The target was a carrier domain-containing protein from Bacteroidota, possibly just one domain of it.

Target sequence: MDILNLIYESIDEINLDLESGKQIEKREDAILFGANSNLDSMGLVNLITIVEQKIEDITGEFISIADERAMSMEYNPFSDVSSLKKHVEMLLDENKN

The site was a largely helical, acid-rich surface and an adjoining loop, and the binder was an antibody Fv.

Starting design: VH: QVQLVQSGAEVKKPGSSVKVSCKASGYTSTDYAIHWVRQAPGQGLEWMGWIAPAEDTAQYNEKFKGRVTITADKSTSTAYMELSSLRSEDTAVYYCARRHYGRAYWGQGTTVTVSS VL: DIQMTQSPSSLSASVGDRVTITCKASQNINLYLAWYQQKPGKAPKSLISSKNILVSGVPSRFSGSGSGTDFTLTISSLQPEDFATYFCQQRRINPRTFGQGTKVEIK

Structure prediction before any mutation:
């Protein structure tokens, strides 16, 4: 499963509701959360929900991306696309073990 | 618009095998997970296992002791469940199911009757 | 394996009644529980997905609540089309397991 492409597809879905100047770019360093993000809190929740749904559709497993573990990490897994990708990969690897 | 169409009803003798098909149509992705669930007469639902073609993996309920095999043919968008060494207690309706945006879409069911 | 125990096994109710069905897991399943409705001769239908999310197109009289081991499906005002059997399913640990079902019948 190509997690980066799955995130990019999820960004495409949220971008349908955003003005062109506020759309999220499909690149690994695109900011998702923080002072320079085009997403507000609701936009980030929507993105995460779409990603969770796409994962369940493909793998048959539901994983919670924004859970207690994400809140206790030293690094914010939602800050950019690369961080989100790494976090999702970690969660999926744990389900296989 | 996702449709799952299963193969027709089967009558089998104890000790034989059955292979039920589940063809997905209307939604063209072949990489989505397919679950198999059965329901014996007067009983509840029992999860048999699943295949995740994108991960090239299948998992099974150990209750079936290796009697179940779940496969997929990506070229035809079809999943298969084969149950071997049939017993009378395997008489059930067999369902395939797939999820899309939190909703499970179920096939129409395949009645398998095991009788001597 | 995680056992799912539903209560009650059956109930009789009238149109307009508030109906509650409970589902108890033998282990913590967090929020990974789904609810299904099944009518005779038909495949099950999704009502509530994980995180107590109402499935799109399901009437708002249906709601799910609970976390951990204790979960509830509520029908706020029973309608004629709601007479059916209801199942919970845990989705946290394989093998995924269902409750035994709750049959809701006309009183």
């Amino acid at each position: 499963m190509d997690i980066l492409n799955l995130i990019y597809e999820s960004i495409d879905e949220i971008n349908l509701d955003l003005e062109s100047g506020k759309q999220i770019e499909k690149r690994e360093d695109a900011i998702l959360f923080g002072a320079n993000s085009n997403l507000d809190s609701m936009g980030l929740v929507n993105l995460i929900t779409i990603v969770e749904q796409k994962i369940e559709d493909i793998t048959g497993e539901f994983i919670s991306i924004a859970d207690e573990r994400a809140m206790s990490m030293e690094y914010n897994p939602f800050s950019d696309v690369s961080s989100l990708k790494k976090h999702v990969e970690m969660l999926l690897d744990e389900n296989k073990n | 618009q996702v449709q799952l169409v299963q193969s027709g009803a089967e009558v089998k003798k104890p000790g034989s095998s059955v292979k039920v098909s589940c063809k997905a149509s209307g939604y063209t992705s072949t990489d989505y997970a397919i679950h198999w669930v059965r329901q014996a007469p007067g009983q509840g639902l029992e999860w048999m296992g699943w295949i995740a073609p994108a991960e090239d993996t299948a998992q099974y309920n150990e209750k079936f002791k290796g009697r179940v095999t779940i496969t997929a043919d990506k070229s035809t968008s079809t999943a298969y469940m084969e149950l071997s060494s049939l017993r009378s207690e395997d008489t059930a309706v067999y369902y395939c199911a797939r999820r899309h945006y939190g909703r499970a879409y179920w096939g129409q069911g395949t009645t398998v009757t095991v009788s001597s | 394996d995680i056992q799912m125990t539903q209560s009650p096994s059956s109930l009789s109710a009238s149109v307009g009644d508030r109906v509650t069905i409970t589902c108890k897991a033998s282990q913590n399943i967090n929020l990974y529980l789904a609810w299904y409705q099944q009518k005779p001769g038909k495949a099950p239908k999704s009502l509530i997905s994980s995180k107590n999310i109402l499935v799109s197109g399901v009437p708002s009289r249906f709601s799910g609540s609970g976390s951990g081991t204790d979960f509830t499906l509520t029908i706020s005002s029973l309608q004629p089309e709601d007479f059916a059997t209801y199942f919970c399913q845990q989705r946290r640990i394989n093998p995924r397991t269902f409750g035994q079902g709750t049959k809701v019948e006309i009183k």

The prefixes H: and L: mark the binder's heavy and light chains, target residues have no prefix, and numbering is sequential along each chain. All complexes were modeled, so both structures and binding outcomes were predictions, not measurements.

Initially, H:Y32 lay against D57 and I58, while H:W50 covered T59, G60 and E61. H:R99 and L:R91 formed salt bridges with E56, as did L:K51 with E52. Each variant was built on and compared with the best design so far, called the template.

## Variant 1: H:Y101

The first mutation was Y to E at position H:101, in CDR-H3, where tyrosine hydrogen-bonded to E13 and made a backbone hydrogen bond with D57. The variant came out about level in the prediction, and the template stayed. Glutamate kept no stable contact, perhaps repelled by those acids. The contacts did not explain why this cost so little.

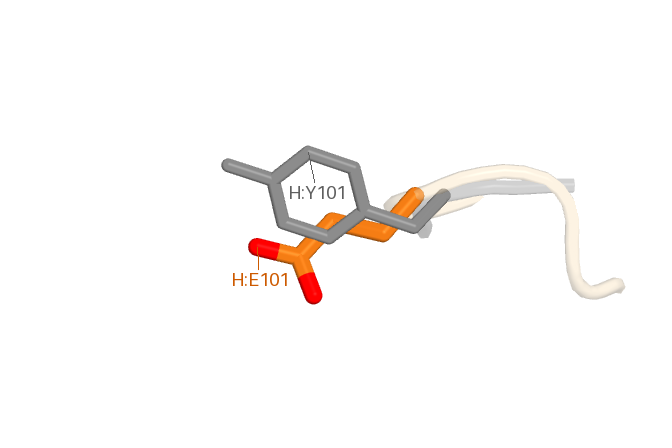
Y to E at position H:101, with the old binder overlaid on the new pose and no target residue near enough to draw; close-ups show old side chains in gray, new ones in orange and target residues in blue. These views use one predicted model apiece and draw its polar contacts as dashes; the discussion ignores those that don't recur across predictions.

## Variant 2: H:D31, H:Y32, L:Y32 and L:K51

This variant combined D to N at position H:31, Y to I at H:32, Y to S at L:32 and K to R at L:51. In CDR-H1, H:D31 had grazed I58 and H:Y32 had rested on D57 and I58. L:Y32 in CDR-L1 had met F62, and L:K51 in CDR-L2 had paired with E52.

The prediction put the combination behind, with no reliable pose. Removing two aromatic rings may have cost packing, but no single mutation could be blamed.

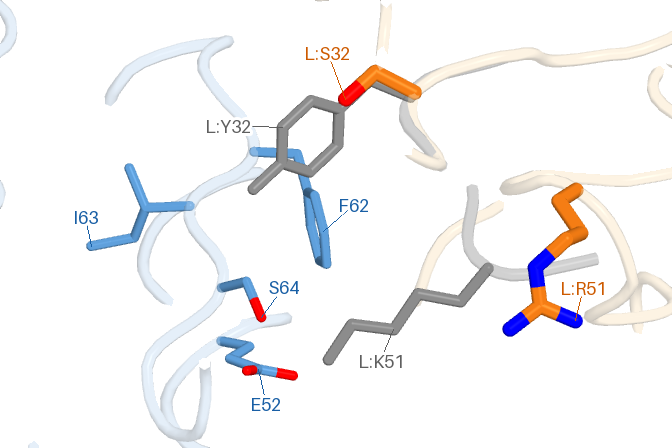
Y to S at position L:32 and K to R at L:51, overlaid on the template's pose beside E52, F62, I63 and S64.

## Variant 3: H:Y101

The tyrosine that bonded with E13 and D57 was changed again, this time Y to R at position H:101. The variant came out ahead in the prediction and became the template.

Arginine kept the backbone hydrogen bond with D57, formed a salt bridge with E13, lay against I50 and hydrogen-bonded to Q53. Its long, positively charged side chain probably suited this spot by reaching the acid while packing along the helix, a combination neither tyrosine nor glutamate had offered.

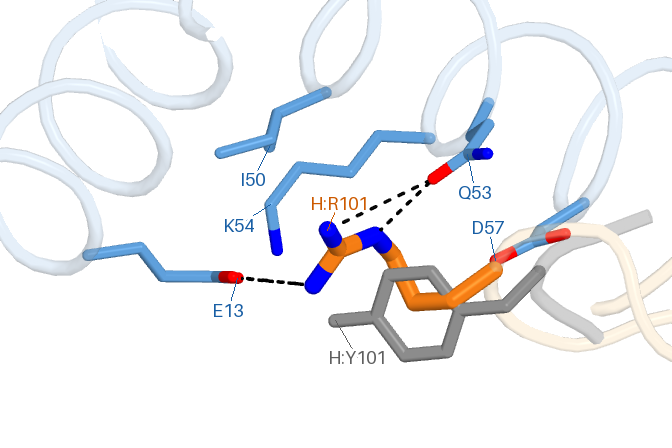
Y to R at position H:101, with E13, I50, Q53, K54 and D57.

## Variant 4: H:A52, H:E55, H:G102 and L:N30

The mutations were A to N at position H:52, E to V at H:55, G to F at H:102 and N to W at L:30. In CDR-H2, H:A52 had sat against T59 and H:E55 had brushed M1 and T59. H:G102 had just reached Q53, while L:N30 had no lasting contact.

This set fell far behind in the prediction and could not be placed confidently. Crowding was plausible, since three residues grew, but their effects were not separated.

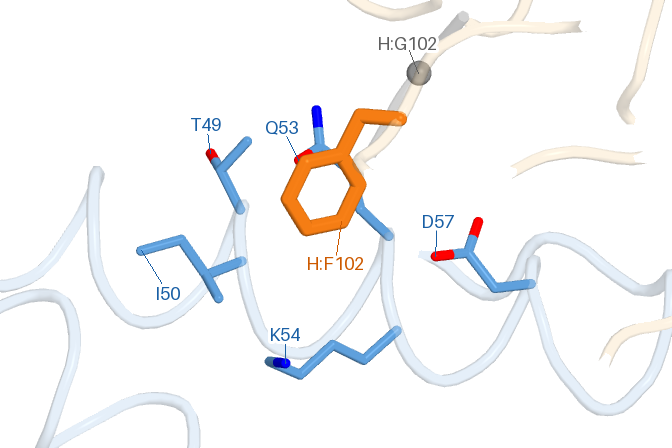
G to F at position H:102, overlaid on the template's pose near T49, I50, Q53, K54 and D57.

## Variant 5: H:A33

A to K at position H:33 altered a CDR-H1 residue whose backbone hydrogen-bonded to the backbone of D57. The variant came out far behind in the prediction, and no dependable pose emerged. Lysine might seem suited to an acidic target, but such closely approaching backbones probably left it no room.

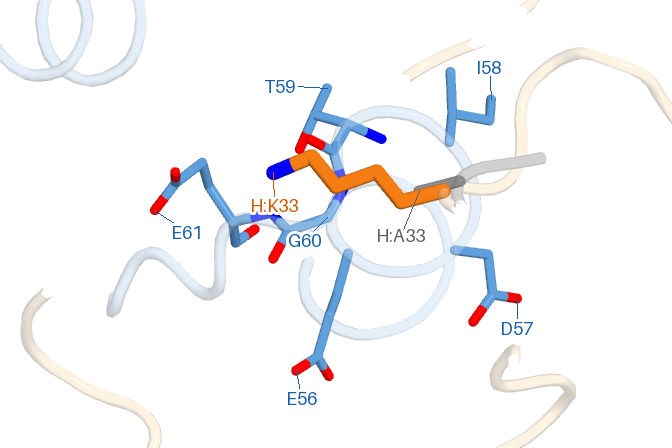
A to K at position H:33, overlaid on the template's pose with target residues E56 through E61.

## Variant 6: H:H35

Next came H to Q at position H:35, where the CDR-H1 histidine rested against G60. In the prediction, glutamine finished behind. The pose was uncertain, but a flexible amide may have supported the target's loop less well than a flat ring.

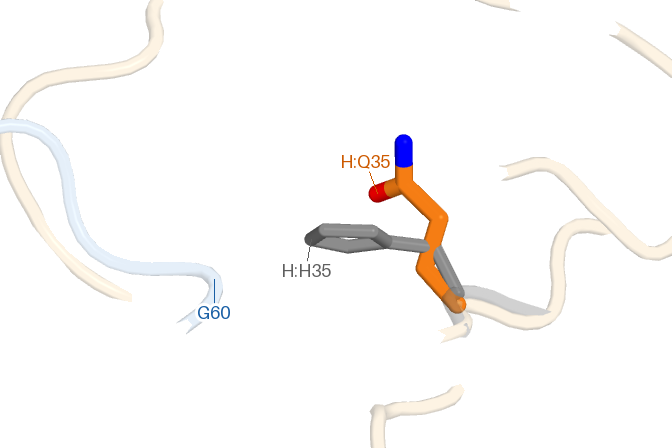
H to Q at position H:35, overlaid on the template's pose beside G60.

## Variant 7: H:G102

G to N at position H:102 replaced the CDR-H3 glycine that skimmed Q53. This mutation alone left the design far behind in the prediction, without a trustworthy pose. Glycine takes little space and permits unusual backbone angles. A need for either property would also fit the earlier result with phenylalanine here.

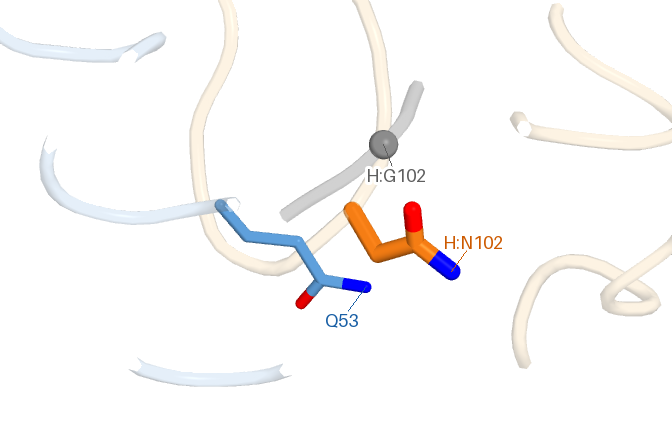
G to N at position H:102, with Q53.

## Variant 8: H:H100

Nearby, H to Y at position H:100 exchanged a ring that only grazed D57. The prediction was essentially unchanged, and the template kept histidine. Tyrosine touched D57 just as lightly, suggesting that neither ring contributed much.

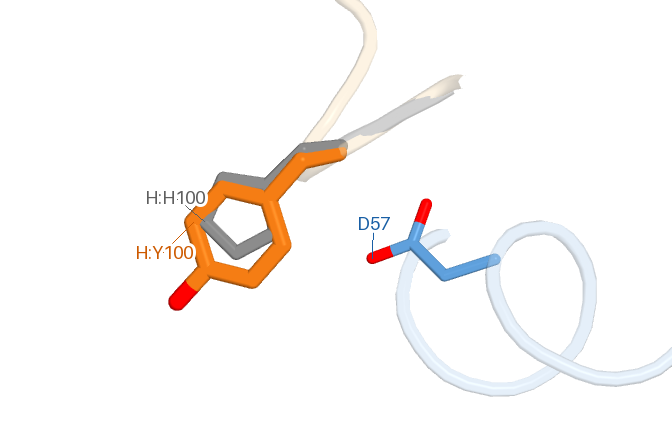
H to Y at position H:100, with D57.

## Variant 9: L:S50

In CDR-L2, S to D at position L:50 replaced a serine lying against F62. The prediction placed this variant ahead, and the mutation was carried forward.

Aspartate no longer packed against F62 and sat close to E56. Like charges normally repel, so these contacts did not explain the gain.

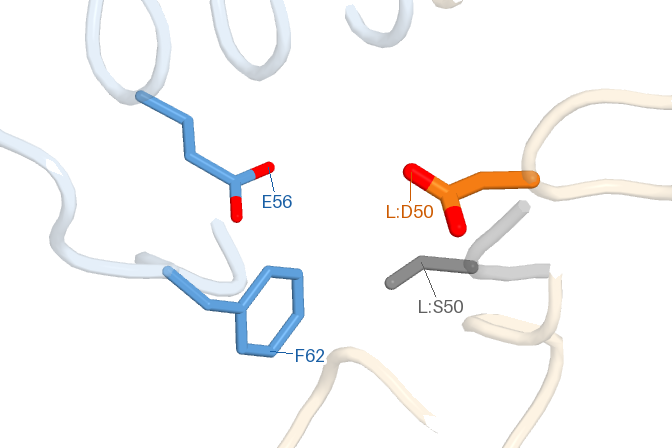
S to D at position L:50, with E56 and F62.

## Variant 10: H:D31

D to I at position H:31 put a hydrophobic residue where aspartate had lightly touched I58. The variant landed far behind in the prediction.

Isoleucine found no stable partner. Although H:Q59 gained a hydrogen bond to E61, H:E55 lost its packing against T59, and H:R101 lost both its I50 contact and its hydrogen bond to Q53. The aspartate may therefore have mattered indirectly, by helping to position neighboring loops.

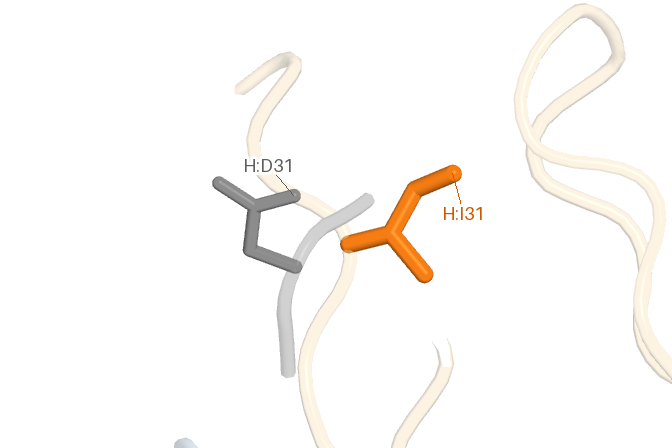
D to I at position H:31, with the old binder overlaid on the new pose and no target residue within drawing range.

## Variant 11: L:R91

In CDR-L3, R to H at position L:91 replaced a salt-bridge partner of E56. Histidine came out behind in the prediction.

It settled against F62, and the pose shifted. New contacts joined H:E55 to I58, H:R99 to Q53 and H:R101 to D17. However, the backbone bond from H:A33 to D57 disappeared, along with H:A52's packing against T59 and H:R101's hydrogen bond to Q53. This wider rearrangement may have mattered more than the salt bridge itself.

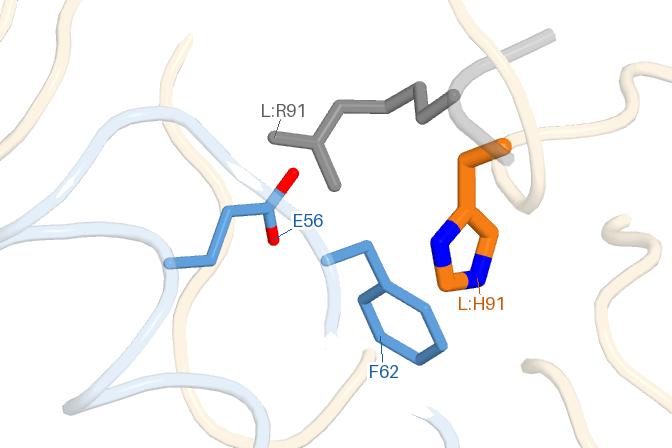
R to H at position L:91, with E56 and F62.

## Variant 12: H:E55, H:R99, H:H100 and L:Y32

Here E to L at position H:55 accompanied R to T at H:99, H to D at H:100 and Y to N at L:32. In the template, H:E55 lay against T59, H:R99 and H:H100 only brushed D57, and L:Y32 hydrogen-bonded to E52 while contacting F62. Together the mutations came out ahead in the prediction, and all four entered the template.

H:L55 kept the T59 contact, H:T99 hydrogen-bonded to D57, and L:N32 still met F62, while H:D100 sat near the like-charged D57. Elsewhere, H:H35 replaced H:W50 against G60, H:R101 added packing against Q53, and L:R91 lost its salt bridge with E56. Leucine may have suited the methyl group of T59, and threonine's hydroxyl may have suited D57, but neither could be credited individually.

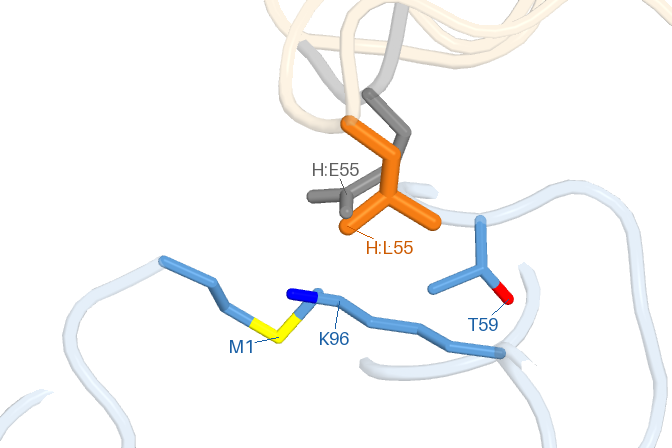
E to L at position H:55, with M1, T59 and K96.

## Variant 13: H:L55

L to V at position H:55 shortened the side chain resting on T59. The two designs were roughly tied in the prediction, so leucine stayed. Valine only grazed M1 and T59, while H:W50 regained contact with G60. Close packing from H:55 thus seemed dispensable, or easily compensated.

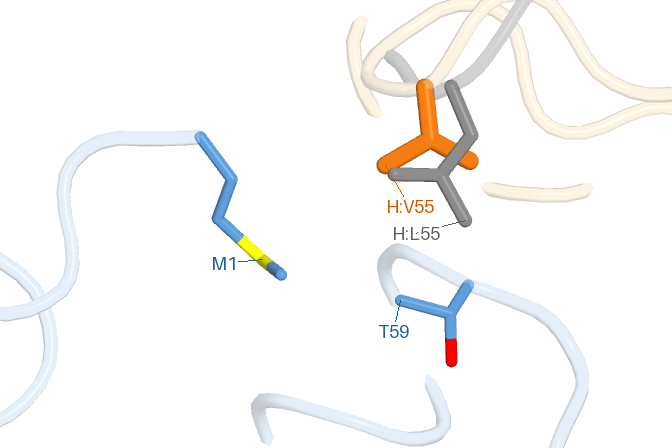
L to V at position H:55, with M1 and T59.

## Variant 14: H:A52

A to V at position H:52 enlarged another residue lying against T59. This put the variant behind in the prediction.

Valine still met T59, and contacts appeared between H:A33 and the I58 backbone, H:W50 and G60, and L:D50 and F62. Yet H:H35 left G60, L:R92 left F62, and L:R96 lost a salt bridge with E56. The branched side chain probably nudged the whole interface into a less favorable fit.

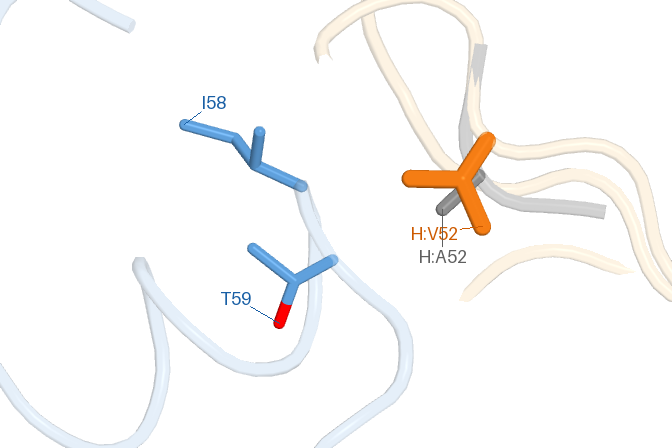
A to V at position H:52, with I58 and T59.

## Variant 15: L:I93

I to N at position L:93 changed a CDR-L3 residue with no persistent target contact. The variant came out neither ahead nor behind in the prediction and was not kept. Asparagine also found no partner, consistent with a position outside the interface.

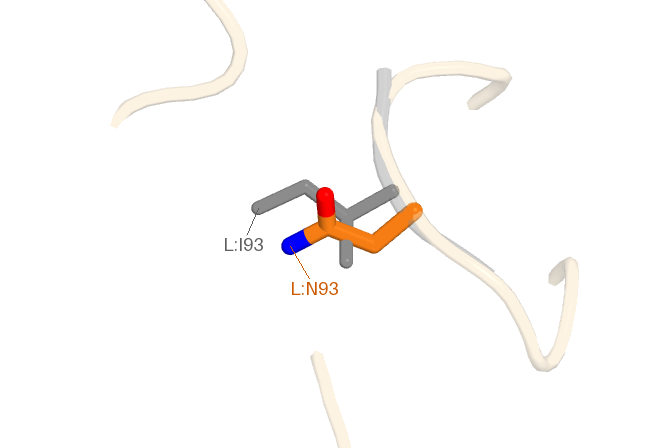
I to N at position L:93, with no target residue close enough to show.

## Variant 16: L:I53

In CDR-L2, I to T at position L:53 replaced a residue brushing T49 and Q53. The predicted standing hardly moved, and the template was retained. Threonine made no lasting contact, and L:K51 lost its salt bridge with E52, suggesting that this pairing was not essential.

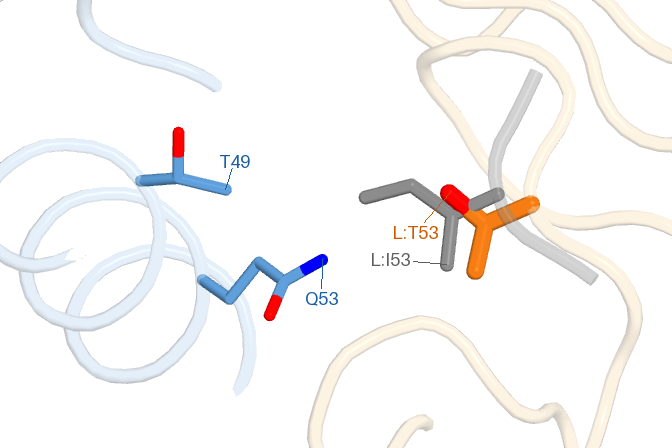
I to T at position L:53, with T49 and Q53.

## The resulting design

Variant 12 was the best overall and came out far ahead of the starting design in the prediction. It carried H:R101 and L:D50 from earlier variants, together with H:L55, H:T99, H:D100 and L:N32. Its interface was modeled with confidence.

Final design: VH: QVQLVQSGAEVKKPGSSVKVSCKASGYTSTDYAIHWVRQAPGQGLEWMGWIAPALDTAQYNEKFKGRVTITADKSTSTAYMELSSLRSEDTAVYYCARTDRGRAYWGQGTTVTVSS VL: DIQMTQSPSSLSASVGDRVTITCKASQNINLNLAWYQQKPGKAPKSLISDKNILVSGVPSRFSGSGSGTDFTLTISSLQPEDFATYFCQQRRINPRTFGQGTKVEIK

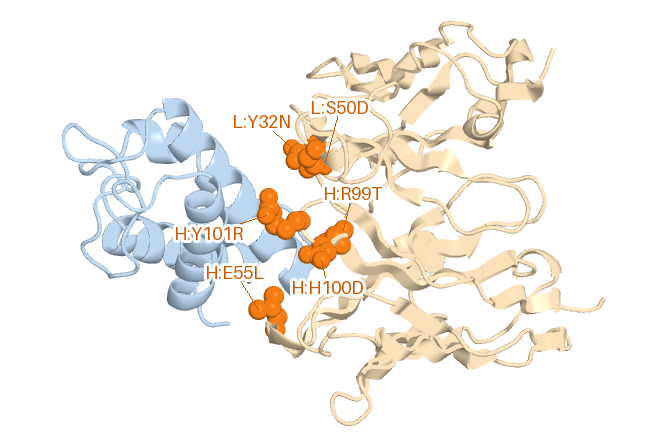
The whole final complex, with the target in pale blue, the binder in pale orange and side chains that differ from the start as orange spheres.

## What the predictions favored

The clearest preference was for a long, positive side chain at H:101, where arginine paired with E13 and lay along I50, Q53 and K54. The stretch from D57 to E61 was held by rings at H:32, H:35 and H:50, small alanines at H:33 and H:52, a hydrogen-bonding threonine at H:99, and leucine or valine at H:55. On the light chain, L:K51 and L:R96 supplied positive partners for E52 and E56, while L:N32 and L:R92 met F62. The predictions also favored aspartate at L:50, for reasons the contacts left unclear.

They argued against enlarging H:A33, H:A52 or H:G102, and against isoleucine at H:31, glutamine at H:35 or histidine at L:91. Positive charge was no general recipe for this acidic site. The favored binder placed it where a side chain could reach a partner, and stayed small where the fit appeared tight.